# Side-chain edits in a nanobody against a bacterial ABM domain-containing protein

The target was a bacterial ABM domain-containing protein: MIVIAGWIELDPIKRDQGLIDAKPYIDAALEEPGCRAYTWTADVQVSNRIWVYELWDDEDSLAFHFAEAPYKDMGAHLGICGITGSEISKFRVDLEEPVYDPTGTPRADFFTA

The starting nanobody, numbered sequentially rather than by an antibody scheme, was: QVQLVETGGGLVQPGGSLRLSCTASGFLLSEYDLYWVRQAPGKGLEWLSGIYVGFDDESYARSVKGRFTISRDNAKNTLYLQMNSLQPDDTAVYFCVKQTSDFYGVIGTFYWGQGTQVTVSS

Co-folded model of the target and the binder:
């Protein structure tokens, strides 16, 4: 399981409409095999920033995404909005568990293993 | 010197056709991802179509799919946009665009032509 998370920054005037117009590319990525989440979200506190969150089953599903038109089309679409910065990373997940234990207490430790 | 020059714009009646050309100098079109983009009066930029390095199929925005065709002639170092069934809302300045870097972790350099005006009016 692979998480992709980070941000991009673009022209604050173009950000909101750019995200609205990105819907076809988001919808296409969500239909790809092994795509569990594909979210591009405006930061309400920083007007030029978009937060990115993606969840992929494995390396094969992510490699498929990078070889498909929706990935390239999204890049072309948002790129013409004038990307000025980005910081995006991938994370290989070896353990996933709830933040809260069965008593409703938030846990900083991993408690299901 | 890197240049992109668009030609083939003009005035056309509704239902008509135009072919836009984009001639590159200073680099090989075959080595880069290439786009057509337009800007209608008072509107933002709209990506229309792409030809991608290593991809067999061209991509189209929903608004132009089936009406517009992107193609490339590597021998002439020229990108084309065949535009059919033109309507008044296709009126815009059309740009040829080159991208030099990947999207996720690298700020891309976009190189733009000067644009060519297309006007669809009776």
């Amino acid at each position: 399981m692979i998480v992709i998370a980070g941000w991009i920054e673009l022209d604050p005037i173009k950000r909101d409409q750019g995200l609205i117009d990105a819907k076809p590319y988001i919808d296409a990525a969500l239909e790809e095999p092994g795509c569990r989440a594909y979210t591009w979200t405006a930061d309400v506190q920083v007007s030029n920033r978009i937060w990115v969150y993606e969840l992929w089953d494995d390396e094969d599903s992510l490699a498929f995404h990078f070889a498909e038109a929706p990935y390239k089309d999204m890049g072309a679409h948002l790129g013409i909005c004038g990307i000025t910065g980005s910081e995006i990373s991938k994370f290989r997940v070896d353990l996933e568990e709830p933040v809260y234990d069965p008593t409703g207490t938030p846990r900083a430790d991993f408690f299901t293993a | 010197q890197v240049q992109l020059v668009e030609t083939g714009g003009g005035l056309v009646q509704p239902g008509g056709s135009l072919r836009l050309s984009c001639t590159a100098s200073g680099f090989l079109l075959s080595e880069y991802d290439l786009y057509w983009v337009r800007q209608a009066p008072g509107k933002g930029l709209e990506w229309l179509s792409g030809i991608y390095v290593g991809f067999d199929d061209e991509s189209y925005a929903r608004s132009v799919k089936g009406r517009f065709t992107i193609s490339r002639d590597n021998a002439k170092n020229t990108l084309y946009l065949q535009m059919n069934s033109l309507q008044p809302d296709d009126t815009a300045v059309y740009f040829c665009v080159k991208q030099t870097s990947d999207f996720y972790g690298v700020i891309g350099t976009f190189y733009w032509g000067q644009g060519t005006q297309v006007t669809v009016s009776s």

All structures and binding outcomes here came from computational prediction, not from measurement.

(1) Two CDR3 edits, phenylalanine 103 to aspartate and isoleucine 107 to phenylalanine, were a large improvement in predicted binding over the starting design. Phe103 had rested against target Ile8, Trp40, Met74, Gly75 and Ile83, and Ile107 against target Ile83 and Thr84. Neither replacement made a lasting contact, although binder Trp47 now reached target His77. These contacts did not explain the gain, and neither edit could be credited alone. This became the working design.

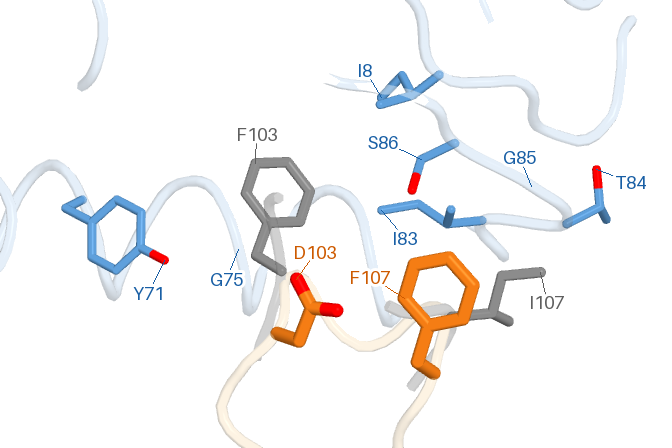
Phenylalanine 103 to aspartate and isoleucine 107 to phenylalanine, with old side chains gray, new ones orange and target residues, including Ile8, Ile83 and Thr84, blue. These views use one predicted model apiece and draw its polar contacts as dashes; only those that persist from model to model count as bonds in the text.

(2) For the binder carrying valine 106 to asparagine in CDR3, predicted association was strongly disfavored relative to the working design. Val106 had no consistent target contact, yet the variant could not be placed reliably on the target. The valine may have supported the loop's shape, and it was retained.

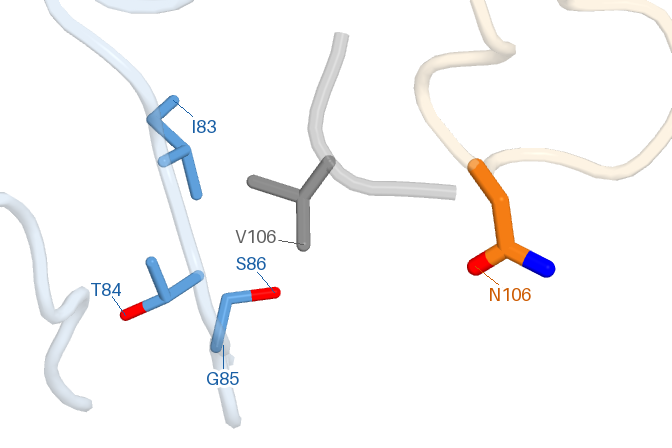
Valine 106 to asparagine, overlaid on the earlier pose beside target Ile83 through Ser86.

(3) With aspartate 33 to threonine in CDR1 and valine 106 to isoleucine in CDR3, predicted binding weakened sharply, and no dependable complex emerged. Asp33 had formed a salt bridge with target Lys72, which neutral threonine could not reproduce. The lost charge was a plausible cause, but the added bulk at position 106 may also have mattered. Both edits were dropped.

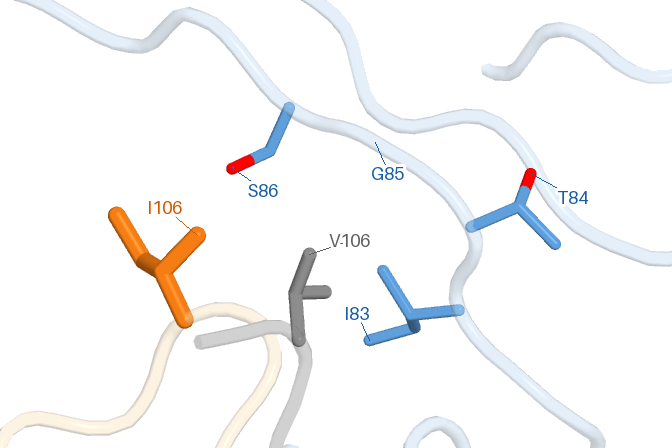
Valine 106 to isoleucine, overlaid on the earlier pose beside target Ile83 through Ser86.

(4) Glycine 105 to phenylalanine in CDR3 was worth a look, because it improved predicted binding. Where glycine had made no stable contact, Phe105 lay against target Trp40, Tyr71, Met74 and Gly75 and formed a backbone hydrogen bond with Ser86. Binder Tyr104 also gained contact with target Gly75, and binder Phe107 with target Thr84. The larger residue may have helped by restraining a flexible loop as well as by covering nonpolar surface. The edit joined the working design.

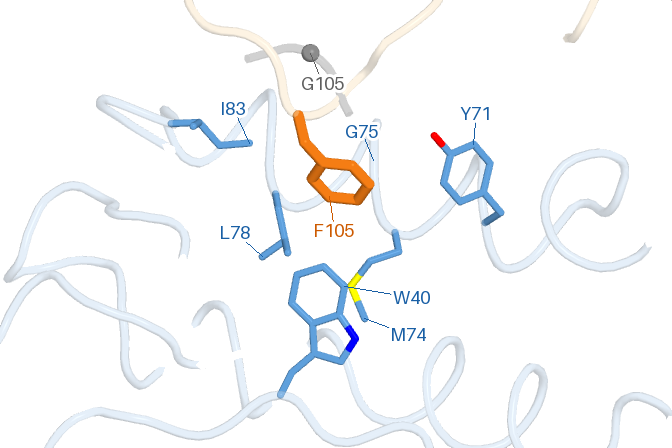
Glycine 105 to phenylalanine near target Trp40, Tyr71, Met74 and Gly75, with the old binder overlaid on the new pose.

(5) When phenylalanine 105 to alanine and phenylalanine 110 to leucine were made in CDR3, predicted binding went down steeply. Ala105 kept none of the ring's contacts, whereas Leu110 still met target Gly79 and Ile80. Binder Trp47 also lost target His77, and binder Phe107 lost target Thr84. The contacts pointed toward position 105, but a poorer fit of leucine at 110 could not be excluded. Neither edit was kept.

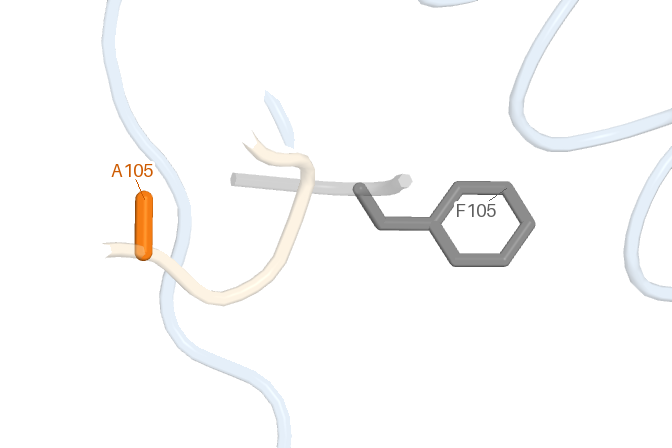
Phenylalanine 105 to alanine, with the old binder overlaid on the new pose and no target residue near enough to draw.

(6) In the variant with phenylalanine 55 to glutamine in CDR2 and tyrosine 104 to asparagine in CDR3, predicted recognition of the target was poorer. Phe55 had covered target Ala67, Glu68, Ala69 and Lys72, while Gln55 touched Glu68 and hydrogen-bonded to the Ala67 backbone. Tyr104 had contacted target Tyr71, Lys72 and Gly75, with a hydrogen bond to Lys72, while Asn104 only grazed Tyr71. Binder Phe105 and Phe107 lost contacts too. The amides probably replaced too little of the rings' packing, and both edits were discarded.

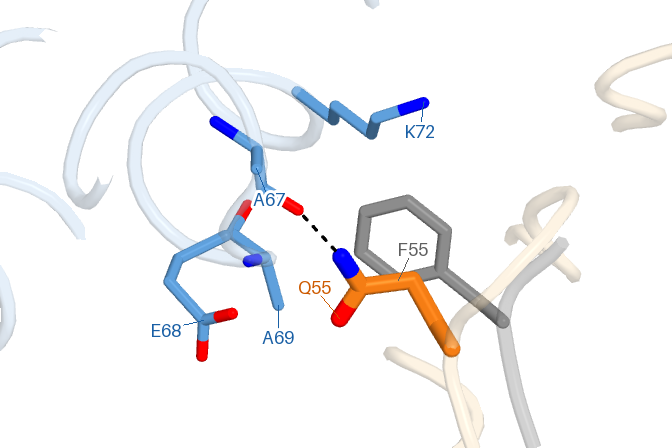
Phenylalanine 55 to glutamine beside target Ala67, Glu68, Ala69 and Lys72.

(7) In terms of predicted binding, tyrosine 52 to asparagine in CDR2 was a long step backward from the working design. Tyr52 had leaned on target Lys72 and hydrogen-bonded to Asp73, and the variant had no well-defined binding mode. Asparagine was probably too short to serve both helix residues, so tyrosine stayed.

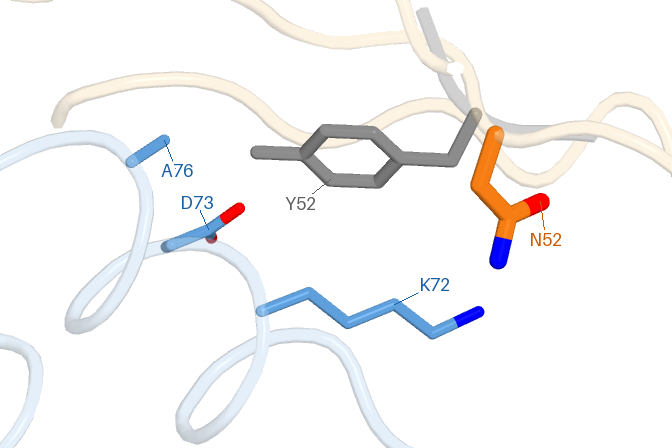
Tyrosine 52 to asparagine beside target Lys72, Asp73 and Ala76.

(8) For the binder carrying phenylalanine 110 to histidine in CDR3, computed association was heavily disfavored. Phe110 had covered target Gly79 and Ile80, but with histidine the binder's placement was uncertain. A more polar ring presumably suited this nonpolar stretch of helix poorly. The edit was set aside.

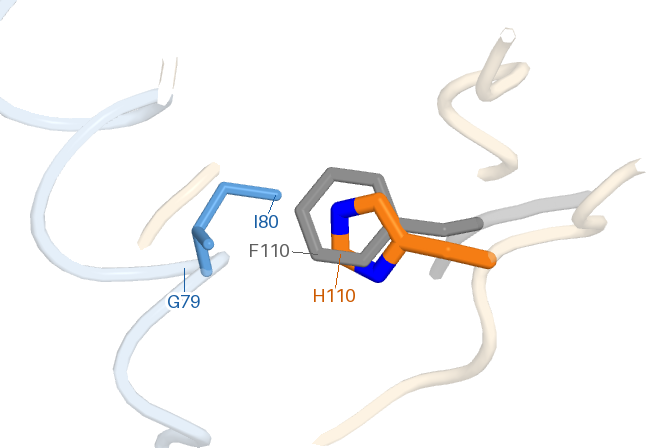
Phenylalanine 110 to histidine beside target Gly79 and Ile80.

(9) With phenylalanine 105 to leucine in CDR3, predicted binding held about steady. Leu105 nevertheless maintained none of the contacts around target Trp40 and Tyr71, and binder Phe107 lost target Thr84. The contacts did not account for this result, which suggested that bulk at 105 might act partly through loop shape. The working design kept phenylalanine.

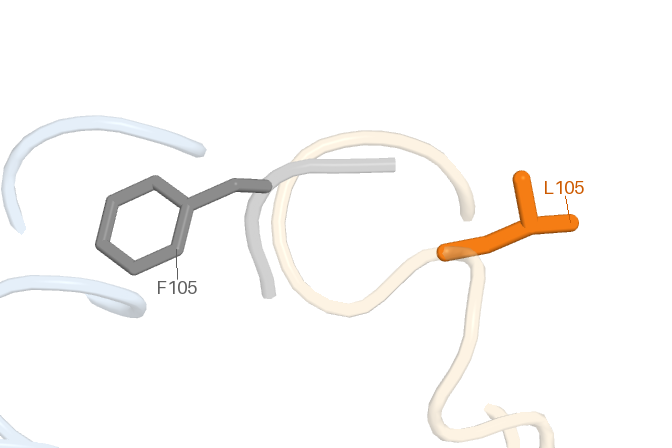
Phenylalanine 105 to leucine, with the old binder overlaid on the new pose and no target residue near enough to draw.

(10) Serine 59 to threonine in CDR2 was worth a look, because it greatly impaired predicted binding. Thr59 preserved the hydrogen bond to target Asp73 and also pressed against that residue. Elsewhere, binder Trp47 lost target His77 and Ile80, and binder Tyr104 exchanged target Gly75 for Phe66. The extra methyl group may have shifted the binder on the helix. Serine was retained.

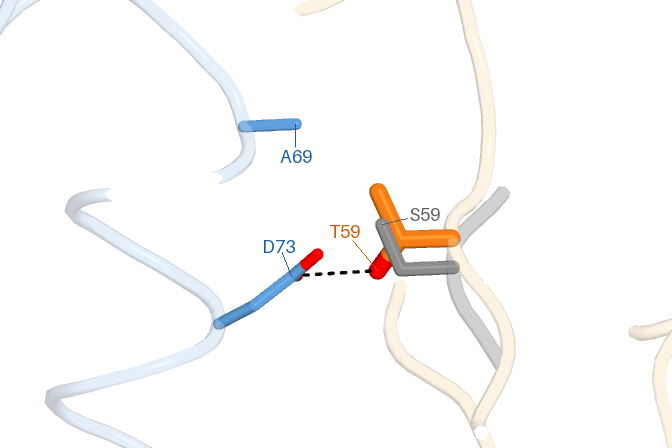
Serine 59 to threonine beside target Ala69 and Asp73.

(11) When tyrosine 52 to glutamine in CDR2 was combined with phenylalanine 105 to methionine in CDR3, predicted binding fell sharply, leaving no trustworthy model of the complex. The edits removed one ring from target Lys72 and Asp73 and another from the Trp40 patch. Designs 7 and 9 made position 52 the likelier cause, although this pair could not establish it. Neither edit was carried forward.

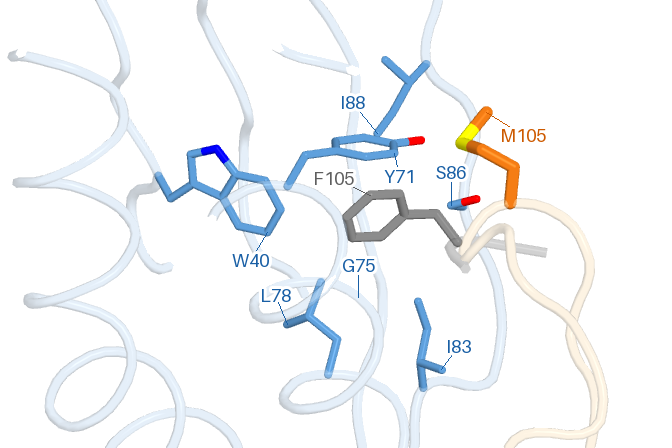
Phenylalanine 105 to methionine among target residues including Trp40, Tyr71, Gly75 and Ser86.

(12) In the phenylalanine 110 to serine variant, modelled recognition was far poorer, and the binder found no convincing position. A small polar side chain at this CDR3 site probably left target Gly79 and Ile80 uncovered. As with histidine, the result argued for a sizeable hydrophobic group, and Phe110 stayed.

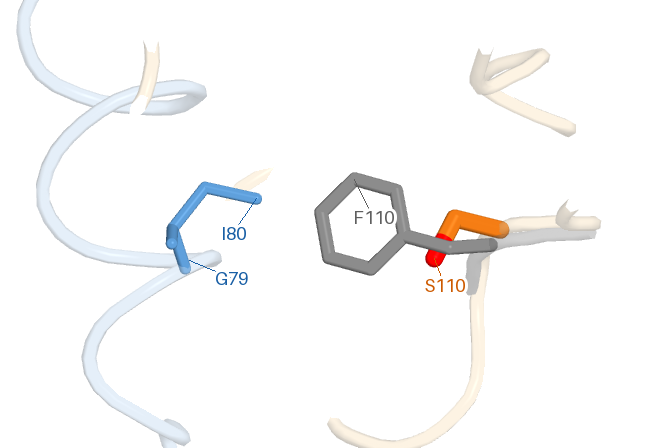
Phenylalanine 110 to serine beside target Gly79 and Ile80.

(13) In terms of predicted binding, serine 59 to valine in CDR2 was a large step backward, with no reliable bound arrangement. Valine lacked the hydroxyl that had bonded to target Asp73 and shared threonine's branching. Together, the two edits suggested a need for both small size and a hydroxyl. The working design was unchanged.

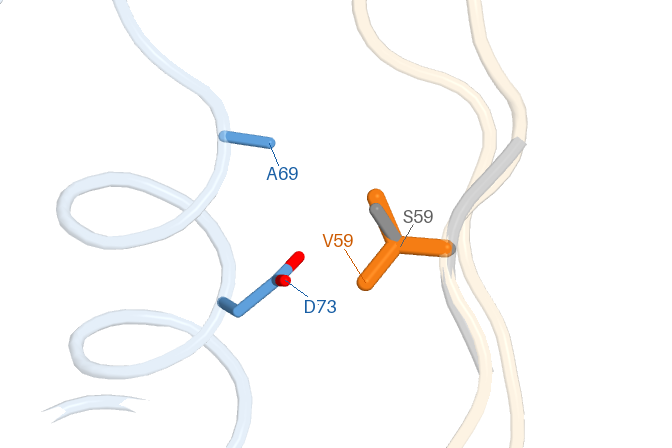
Serine 59 to valine, overlaid on the earlier pose beside target Ala69 and Asp73.

(14) For the binder carrying tyrosine 52 to aspartate and phenylalanine 55 to leucine, both in CDR2, predicted association was strongly disfavored, and its geometry was uncertain. Both rings had lain against target Lys72. Aspartate may have been repelled by target Asp73, and leucine may have covered less of Ala67 through Ala69. The effects could not be separated, and both edits were dropped.

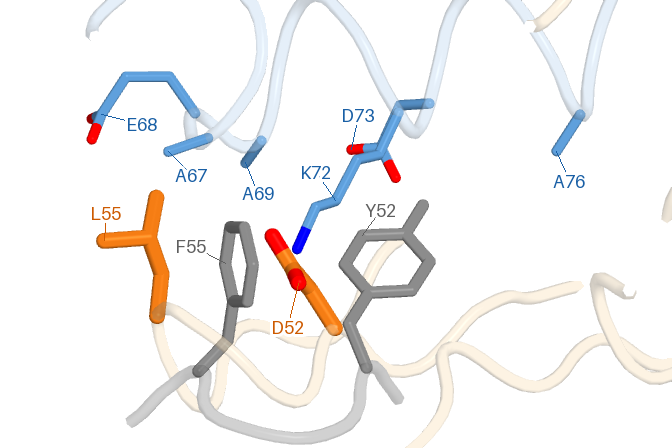
Tyrosine 52 to aspartate and phenylalanine 55 to leucine beside target Ala67 through Ala69, Lys72, Asp73 and Ala76.

(15) With tyrosine 52 to phenylalanine in CDR2, predicted binding weakened greatly, and the complex could not be modelled with confidence. The edit preserved the ring that had met target Lys72 and removed only the hydroxyl. This implicated the hydrogen bond to target Asp73 as a major part of tyrosine's contribution. Tyr52 was kept.

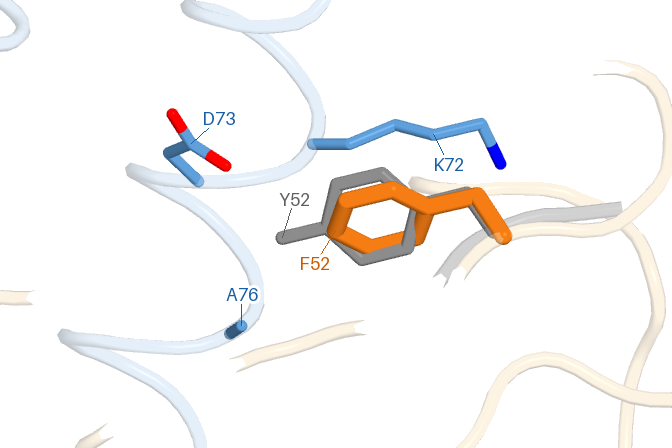
Tyrosine 52 to phenylalanine, overlaid on the earlier pose beside target Lys72, Asp73 and Ala76.

(16) Glutamine 99 to arginine in CDR3 merited attention, because it improved predicted binding. Gln99 had made no persistent contact, whereas Arg99 hydrogen-bonded to the backbone of target Gly75. Its greater length probably brought a hydrogen-bond donor within reach of the helix. The edit joined the working design.

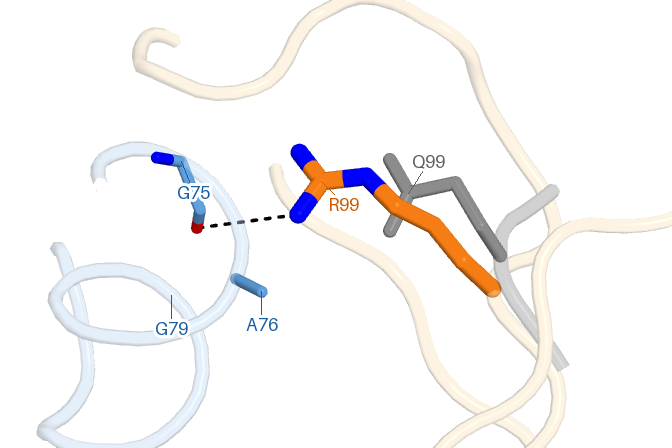
Glutamine 99 to arginine beside target Gly75, Ala76 and Gly79.

(17) When aspartate 33 to serine was made in CDR1, predicted binding went down steeply, and no credible placement remained. Serine could not supply the charge that had paired with target Lys72. Unlike design 3, this edit stood alone, giving more direct support to the importance of the salt bridge. Aspartate was retained.

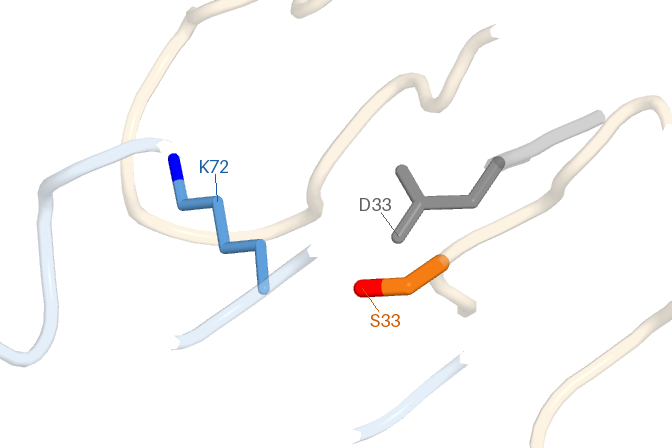
Aspartate 33 to serine beside target Lys72.

Design 16 ranked highest, with predicted binding far better than that of the start and a confidently modelled interface. It carried phenylalanine 103 to aspartate, isoleucine 107 to phenylalanine, glycine 105 to phenylalanine and glutamine 99 to arginine.

Its sequence was: QVQLVETGGGLVQPGGSLRLSCTASGFLLSEYDLYWVRQAPGKGLEWLSGIYVGFDDESYARSVKGRFTISRDNAKNTLYLQMNSLQPDDTAVYFCVKRTSDDYFVFGTFYWGQGTQVTVSS

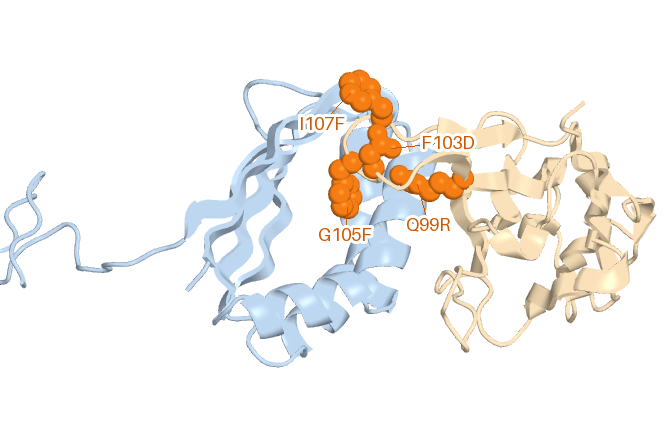
The final complex, with the target pale blue, the binder pale orange and side chains that differ from the start shown as orange spheres.

The predictions favored a binder closely matched to the target's helical surface from Tyr71 to Ile80. The charged target pair Lys72 and Asp73 was best served by a carboxylate at binder position 33, tyrosine with its hydroxyl at 52 and a small serine at 59. Target Gly79 and Ile80 called for hydrophobic cover from binder Phe110. Binder Tyr35, Val37, Trp47 and Trp112 also surrounded Ile80, although they were never edited.

Between these sites, the predictions favored arginine at binder position 99, reaching the target Gly75 backbone, and a bulky hydrophobic residue at 105, where phenylalanine and leucine ranked about equally. The binder's rings at 55 and 104 were supported only by paired edits, as were Asp103 and Phe107. The edits to avoid were those that neutralized 33, replaced tyrosine at 52, added branching at 59, made 110 polar or put asparagine at 106, even though valine there had no lasting contact with the target.